The target is the small subunit of acetolactate synthase from Pasteurellaceae, possibly just one domain of it.

Target sequence: MKTYQLAIQANKRPETLERLLRVMRHRGFEISELQSKTTENVIALDVKVKSQRDIALLTHQLVKLPDVMEVREETNA

The starting design is an 80-residue minibinder: DSNKEVALTVTIDLSELDAEETTPAEMRAFALRQMRKISRQAAEKIRETGKPEKVLEILRFQFRIIRLVMRYVAGDDDDQ

Modelled complex:
Amino acid sequence: MKTYQLAIQANKRPETLERLLRVMRHRGFEISELQSKTTENVIALDVKVKSQRDIALLTHQLVKLPDVMEVREETNA
Amino acid sequence: DSNKEVALTVTIDLSELDAEETTPAEMRAFALRQMRKISRQAAEKIRETGKPEKVLEILRFQFRIIRLVMRYVAGDDDDQ
């Protein structure tokens, strides 16, 4: 079981968050923590996920979603 | 001068929850705790920016985020 941290930038729309959550569950990534910095137009998400699967499975899917501008994997210190 | 950016930050630590062992009442209490934390932040941001309408708009969105995350953890949105 590995823990990953992702930084995601997306337009401020609730359906975008719903899609993000569905992809994470569908690909077998469990969310342990979510931080949202919400501005007038943008959501900046920092998400900690757990899985035995390769994080590339998740990030490749997330970056393709509508309204998602950026997906980055953060390195744990 | 104060910070002119209108932004609110919520952090939801789901490691405290186990959907198999956490009751619906405990889920609601957890969600309300998160909402109270960000409401306090919103009050501070209103004072800093003088923009209550914009801060409250973002606060309502953050409440929506909290609700969506809690429903997803509970398994209510399993559509795929």

The site combines a strand of the target, roughly S32 to T38, with a helical face running from P14 to H26. The binder pairs its first strand with the target's through backbone hydrogen bonds and lays its second helix across both parts of the site. Every structure and outcome here is computed, reflecting a model's reading of the interface and no laboratory measurement. Each candidate is made from, and compared with, the best design so far, called the incumbent.

## Candidate 1: I12L, R64F, D77P

Binder I12 pairs with target L34 through its backbone, R64 on the second helix rests against target P14, and D77 in the tail grazes target R22 and R25. The binder with I12L, R64F and D77P is predicted to be a stronger hit than the start and becomes the incumbent.

L12 keeps the backbone bond, P77 has no lasting contact, and F64 spreads across target P14, L17 and E18. A ring plausibly suits this partly nonpolar patch, though the three mutations share the credit.

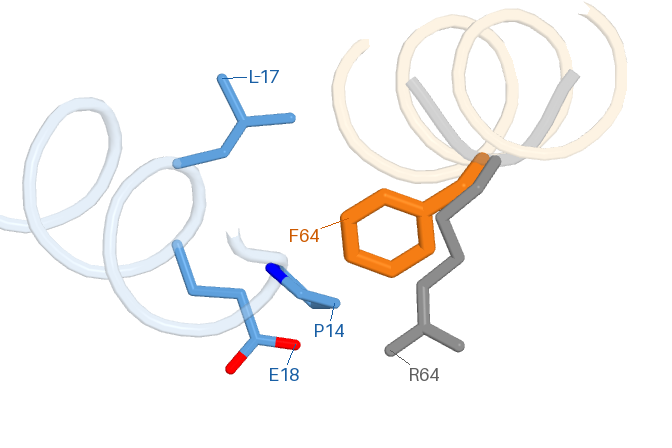
R64F beside target P14, L17 and E18, with the old side chain gray, the new one orange and target residues blue. Each close-up shows one of several predicted models, with close polar atoms joined by dashes; some don't hold up in repeat predictions, and the text doesn't count them.

## Candidate 2: T11N

T11, on the binder's strand, touches target E33 and hydrogen-bonds to Q35. Variant T11N is predicted to preserve affinity, and the incumbent stays. Asparagine still touches Q35 but loses the hydrogen bond and the E33 contact, suggesting that neither is essential.

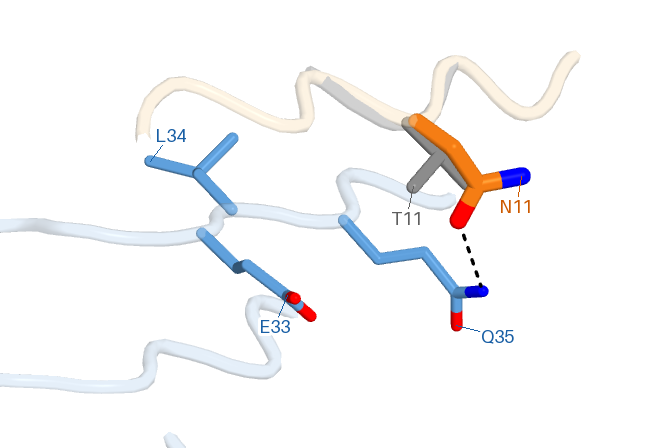
T11N with target E33, L34 and Q35.

## Candidate 3: T11M, E57V, I65H

Besides T11, this changes two residues on the binder's helix: E57, which forms a salt bridge with target K12, and I65, which sits against target L17. Here T11M, E57V and I65H sharply lower predicted binding and are dropped.

The model cannot place this variant reliably, so its contacts are unknown. A bulky, polar histidine may fit poorly beside L17, and valine cannot form the salt bridge, but neither effect is isolated.

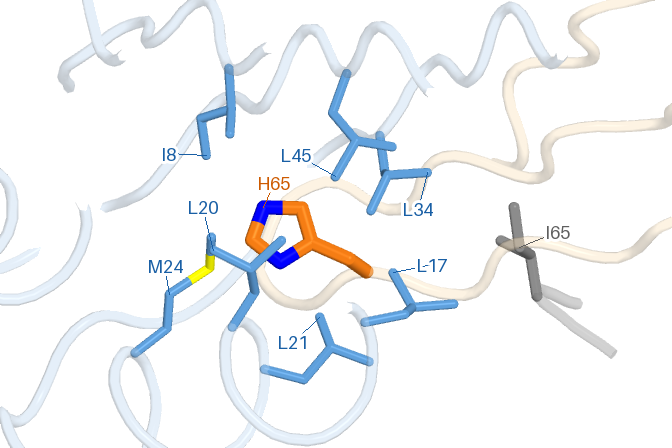
I65H, laid onto the incumbent's pose, with target I8, L17, L20, L21, M24, L34 and L45.

## Candidate 4: E5R, L8T, T9S

Binder E5, in a loop, touches target T39. On the strand, L8 makes a backbone bond to target T38 and T9 leans on Q35. Within the binder, E5R, L8T and T9S together greatly decrease computed affinity, and none is kept.

T8 retains the backbone bond, but R5 loses steady contact and S9 shifts to target K37. Binder T11 and Q62 also lose hydrogen bonds, to target Q35 and the S36 backbone. Smaller side chains may support the strand less well.

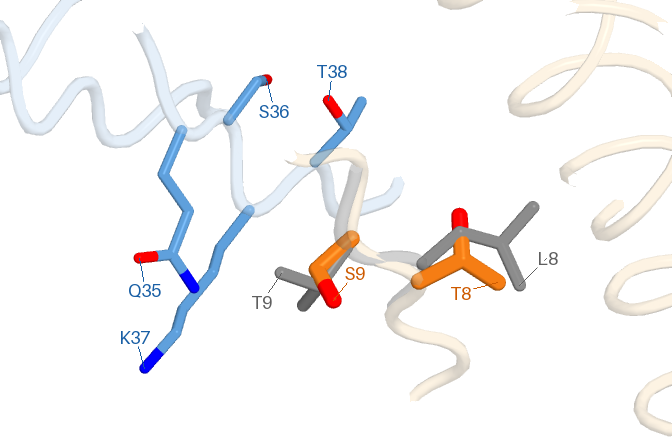
L8T and T9S with target Q35, S36, K37 and T38.

## Candidate 5: L8A, Q62E, F64L

Binder L8 pairs with target T38, Q62 reaches from the helix to hydrogen-bond with target S36 and T38, and F64 covers target P14, L17 and E18. The binder with L8A, Q62E and F64L is a weaker predicted hit than the incumbent and is set aside.

A8 still pairs, L64 loses E18, and E62 trades a bond to the S36 backbone for one to the T38 backbone. Glutamate lacks glutamine's hydrogen-bond donor and may be costly to bury, although either other mutation could be responsible.

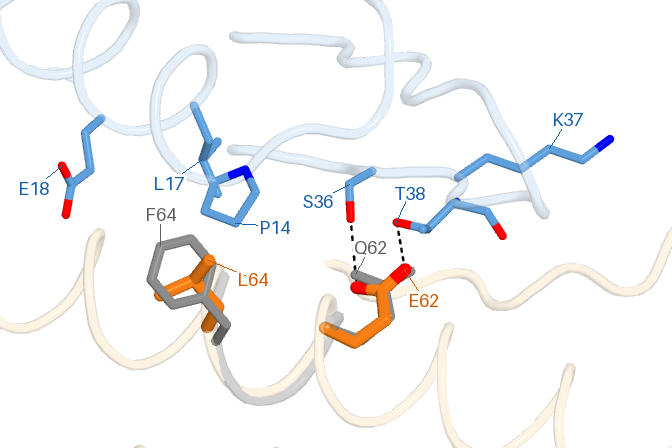
Q62E and F64L with target P14, L17, E18, S36, K37 and T38.

## Candidate 6: A7E, T9N, Q62Y

Binder A7, just before the strand, touches target K37, T9 touches target Q35, and Q62 bonds to target S36 and T38. Variant A7E/T9N/Q62Y is predicted to be strongly affinity-lowering and is not carried forward.

E7 adds contact with T39, N9 moves to K37, and Y62 bonds to both S36 and T38. Elsewhere, binder T11 loses its bond to Q35 and F64 leaves target L17. Tyrosine's bulk may displace its neighbors, but the contacts do not explain so large a drop.

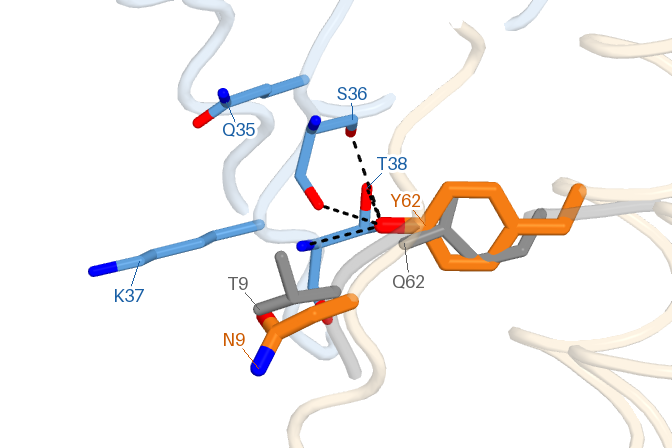
Q62Y and T9N with target Q35, S36, K37 and T38.

## Candidate 7: L8M, I58K, L68V

Binder L8 pairs with target T38. On the helix, I58 lies over target T38, T39 and E40, and L68 over L17, E18 and L21. Here L8M, I58K and L68V lower modelled binding by a wide margin, so the incumbent stands.

M8 keeps the pairing and V68 loses L21. K58 gains a salt bridge with E40 but leaves T38, while binder E57 loses its bridge to target K12. An exposed ion pair may be a poor trade for nonpolar cover over T38, though the mutations cannot be separated.

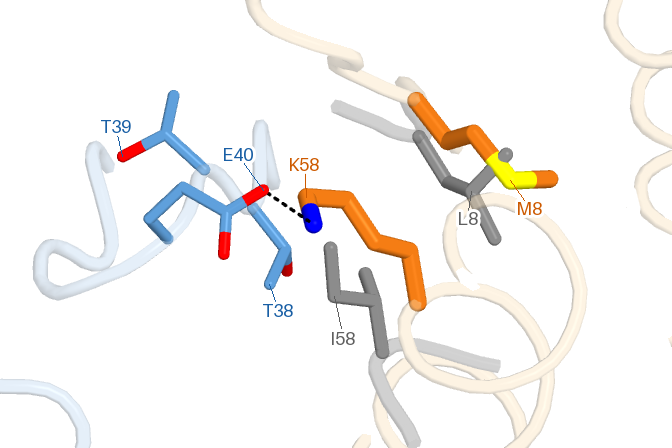
I58K and L8M with target T38, T39 and E40.

## Candidate 8: S15T

S15, in the loop after the binder's strand, makes a backbone bond to target S32. The S15T change leaves predicted affinity essentially unaltered and is not adopted. Threonine keeps the bond and adds contact with S32, so the backbone probably does the useful work.

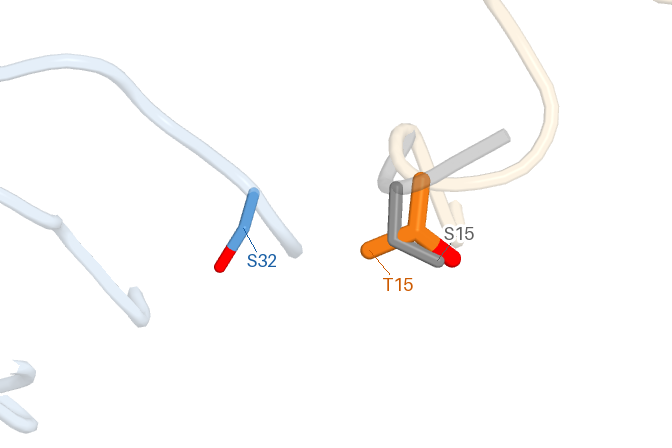
S15T with target S32.

## Candidate 9: V6I, L68T, P77L

Binder V6 skims target T38 to E40, L68 contacts target L17, E18 and L21, and P77 has no steady partner. The binder with V6I, L68T and P77L is predicted to be a stronger hit and becomes the incumbent.

I6 stays peripheral and T68 touches L17 and L21. L77 settles against target L21, with a backbone hydrogen bond to R22. Binder R71 gains a salt bridge with target E18, and Y72 a bond to the target's I31 backbone. Leucine may anchor the tail on the helical face, though it is not tested alone.

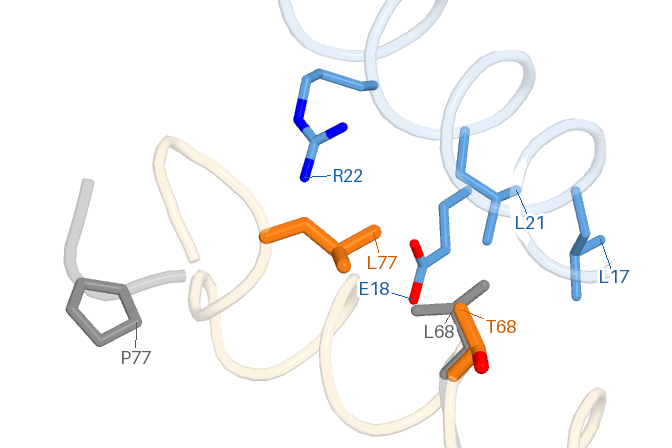
L68T and P77L with target L17, E18, L21 and R22.

## Candidate 10: L8Y, D13L, Y72Q

Binder L8 pairs with target T38, and D13 sits near the like-charged target E33. Y72 lies against target L21, R25 and I31 and hydrogen-bonds to the backbone of F29 and I31. Variant L8Y/D13L/Y72Q is expected to lose much of its affinity and is discarded.

No dependable pose emerges. Glutamine probably cannot replace tyrosine's combination of ring and hydroxyl, but position 8 is also suspect, since every candidate that alters it fares worse.

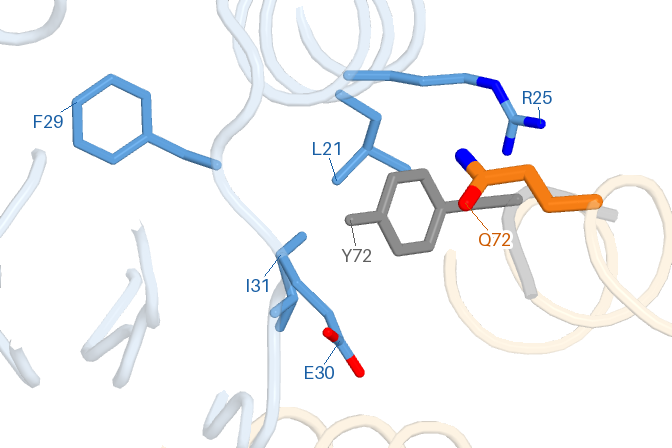
Y72Q, laid onto the incumbent's pose, with target L21, R25, F29, E30 and I31.

## Candidate 11: I65T

Binder I65 now touches target L17 and S36, between the target's helix and strand. Here I65T raises predicted binding and gives a new incumbent.

T65 keeps only the L17 contact. Binder F61 now reaches L17 too, V10 meets S36, and T68 shifts from L17 to target E18. A smaller branched residue may let its neighbors settle closer, which would also fit the poor showing of the histidine variant.

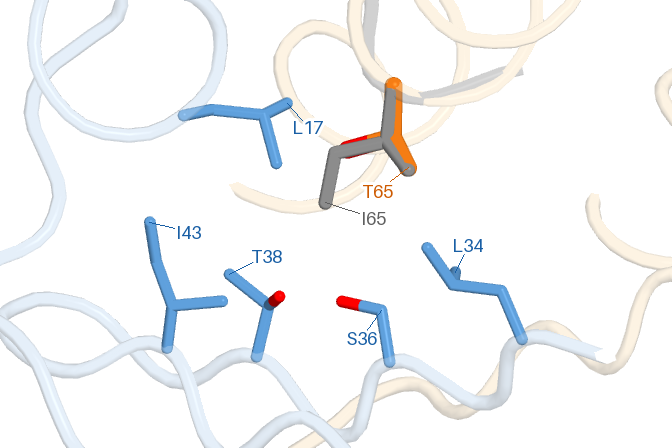
I65T with target L17, L34, S36, T38 and I43.

## Candidate 12: T11N

Binder T11 still touches target E33 and bonds to Q35. In this newer background, T11N again leaves computed affinity about level and is not kept. This time asparagine holds the Q35 bond while losing E33. The outcome is the same with or without that bond, so it appears to matter little.

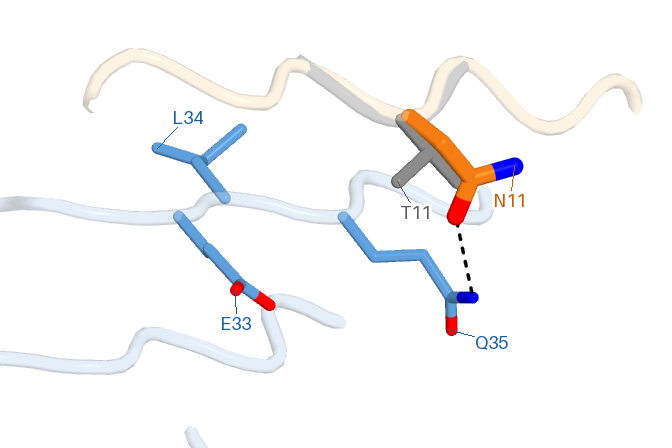
T11N with target E33, L34 and Q35.

## Candidate 13: K54E

K54, on the binder's helix, forms a salt bridge with target E40. The binder with K54E is a comparable predicted hit, and the incumbent remains. E54 puts a negative charge near E40 at no evident cost, probably because water screens charges at this edge of the site.

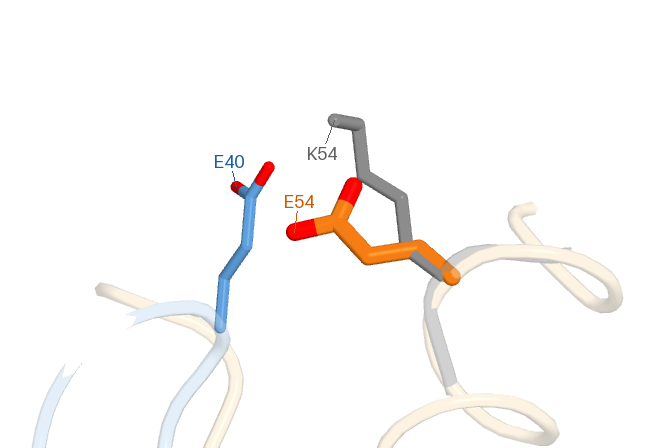
K54E with target E40.

## Candidate 14: E44R, F61Y, F64R

E44, on the binder's first helix, has no regular target contact. F61 nestles among target K12, R13, P14, L17, T38 and I43, and F64 covers P14, L17 and E18. Variant E44R/F61Y/F64R is modelled as affinity-preserving and is not adopted.

R44 stays out of the interface and R64 touches only P14. Y61 loses P14 and L17 but bonds to the R13 backbone. That bond may offset the lost packing, or F64 may matter less than candidate 1 suggests.

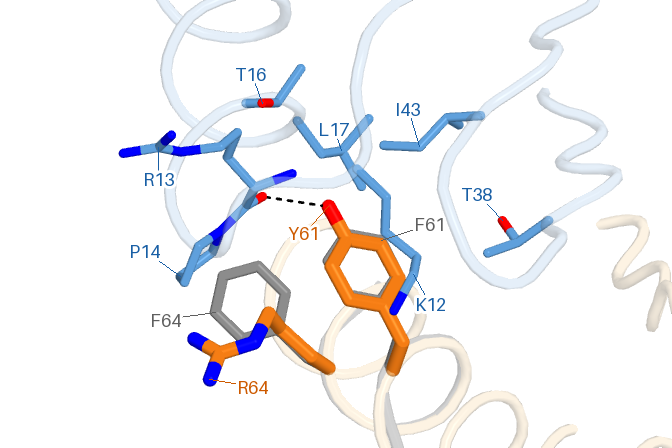
F61Y and F64R with target K12, R13, P14, T16, L17, T38 and I43.

## Candidate 15: F61L

This mutation changes binder F61 alone, in its pocket between target P14 and I43. Here F61L lowers predicted binding, and phenylalanine stays. L61 reaches only target K12 and T38, and binder F64 loses target L17 and E18. Since tyrosine is tolerated, the pocket seems to need the breadth of an aromatic ring.

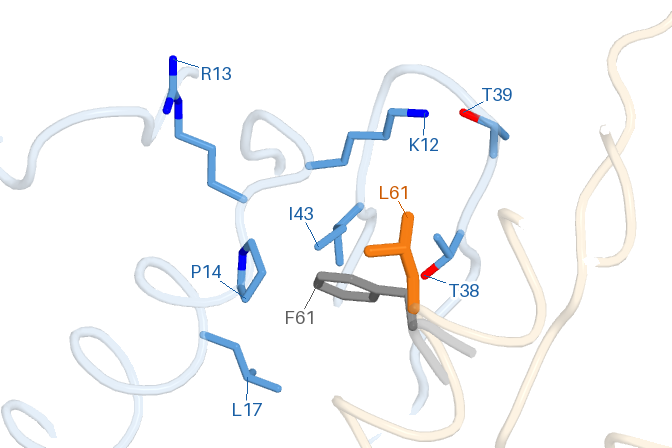
F61L with target K12, R13, P14, L17, T38, T39 and I43.

## Candidate 16: L12H

Binder L12 pairs with target L34 through its backbone. The L12H change makes no clear difference to expected affinity, so the incumbent is retained. Histidine keeps the bond, as isoleucine and leucine do, suggesting that pairing matters more here than side-chain identity.

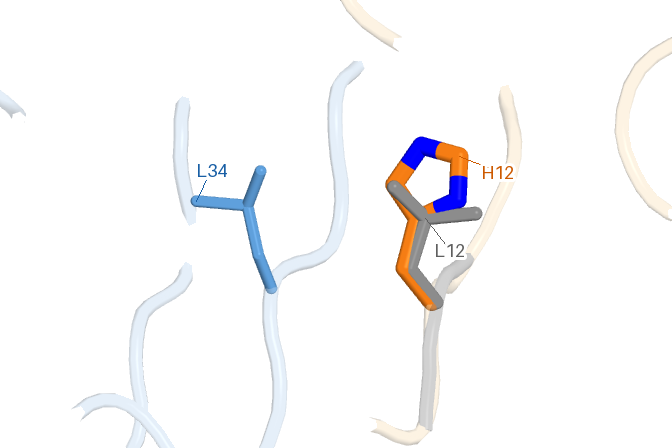
L12H with target L34.

## The resulting design

The best design is candidate 11: DSNKEIALTVTLDLSELDAEETTPAEMRAFALRQMRKISRQAAEKIRETGKPEKVLEILRFQFFTIRTVMRYVAGDLDDQ

It carries V6I, I12L, R64F, I65T, L68T and D77L. Its predicted binding is far better than the start's, and its interface is modelled with confidence.

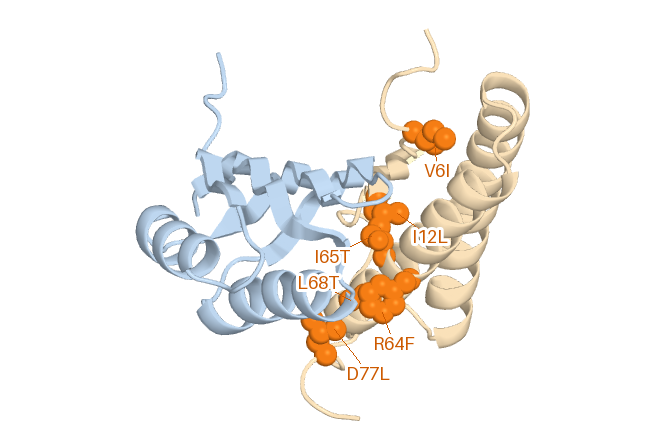
The final complex, with the target pale blue, the binder pale orange and side chains that differ from the start as orange spheres.

## What this target wants

The predictions favor a binder whose backbone at positions 8, 10, 12, 14 and 15 pairs with the target's strand from T38 to S32, with a helix packed alongside. The clearest side-chain preferences are an aromatic ring at binder 61, in the pocket by target P14 and I43, and a small threonine at 65, against target L17.

On evidence from combined mutations, they also favor keeping binder L8 and T9 on the strand, nonpolar I58 and neutral, hydrogen-bonding Q62 over target T38, and Y72 and L77 around target L21. Binder T68 and the E57 bridge to target K12 belong to the best design but are not isolated, and F64 appears replaceable when 61 is tyrosine.

Binder positions 11, 12, 15 and 54 each tolerate a substitution without predicted gain. The predictions argue against shrinking the ring at 61 and, more tentatively, against bulk at 62 or 65, charge at 58 or 62, and trading packing for a surface salt bridge.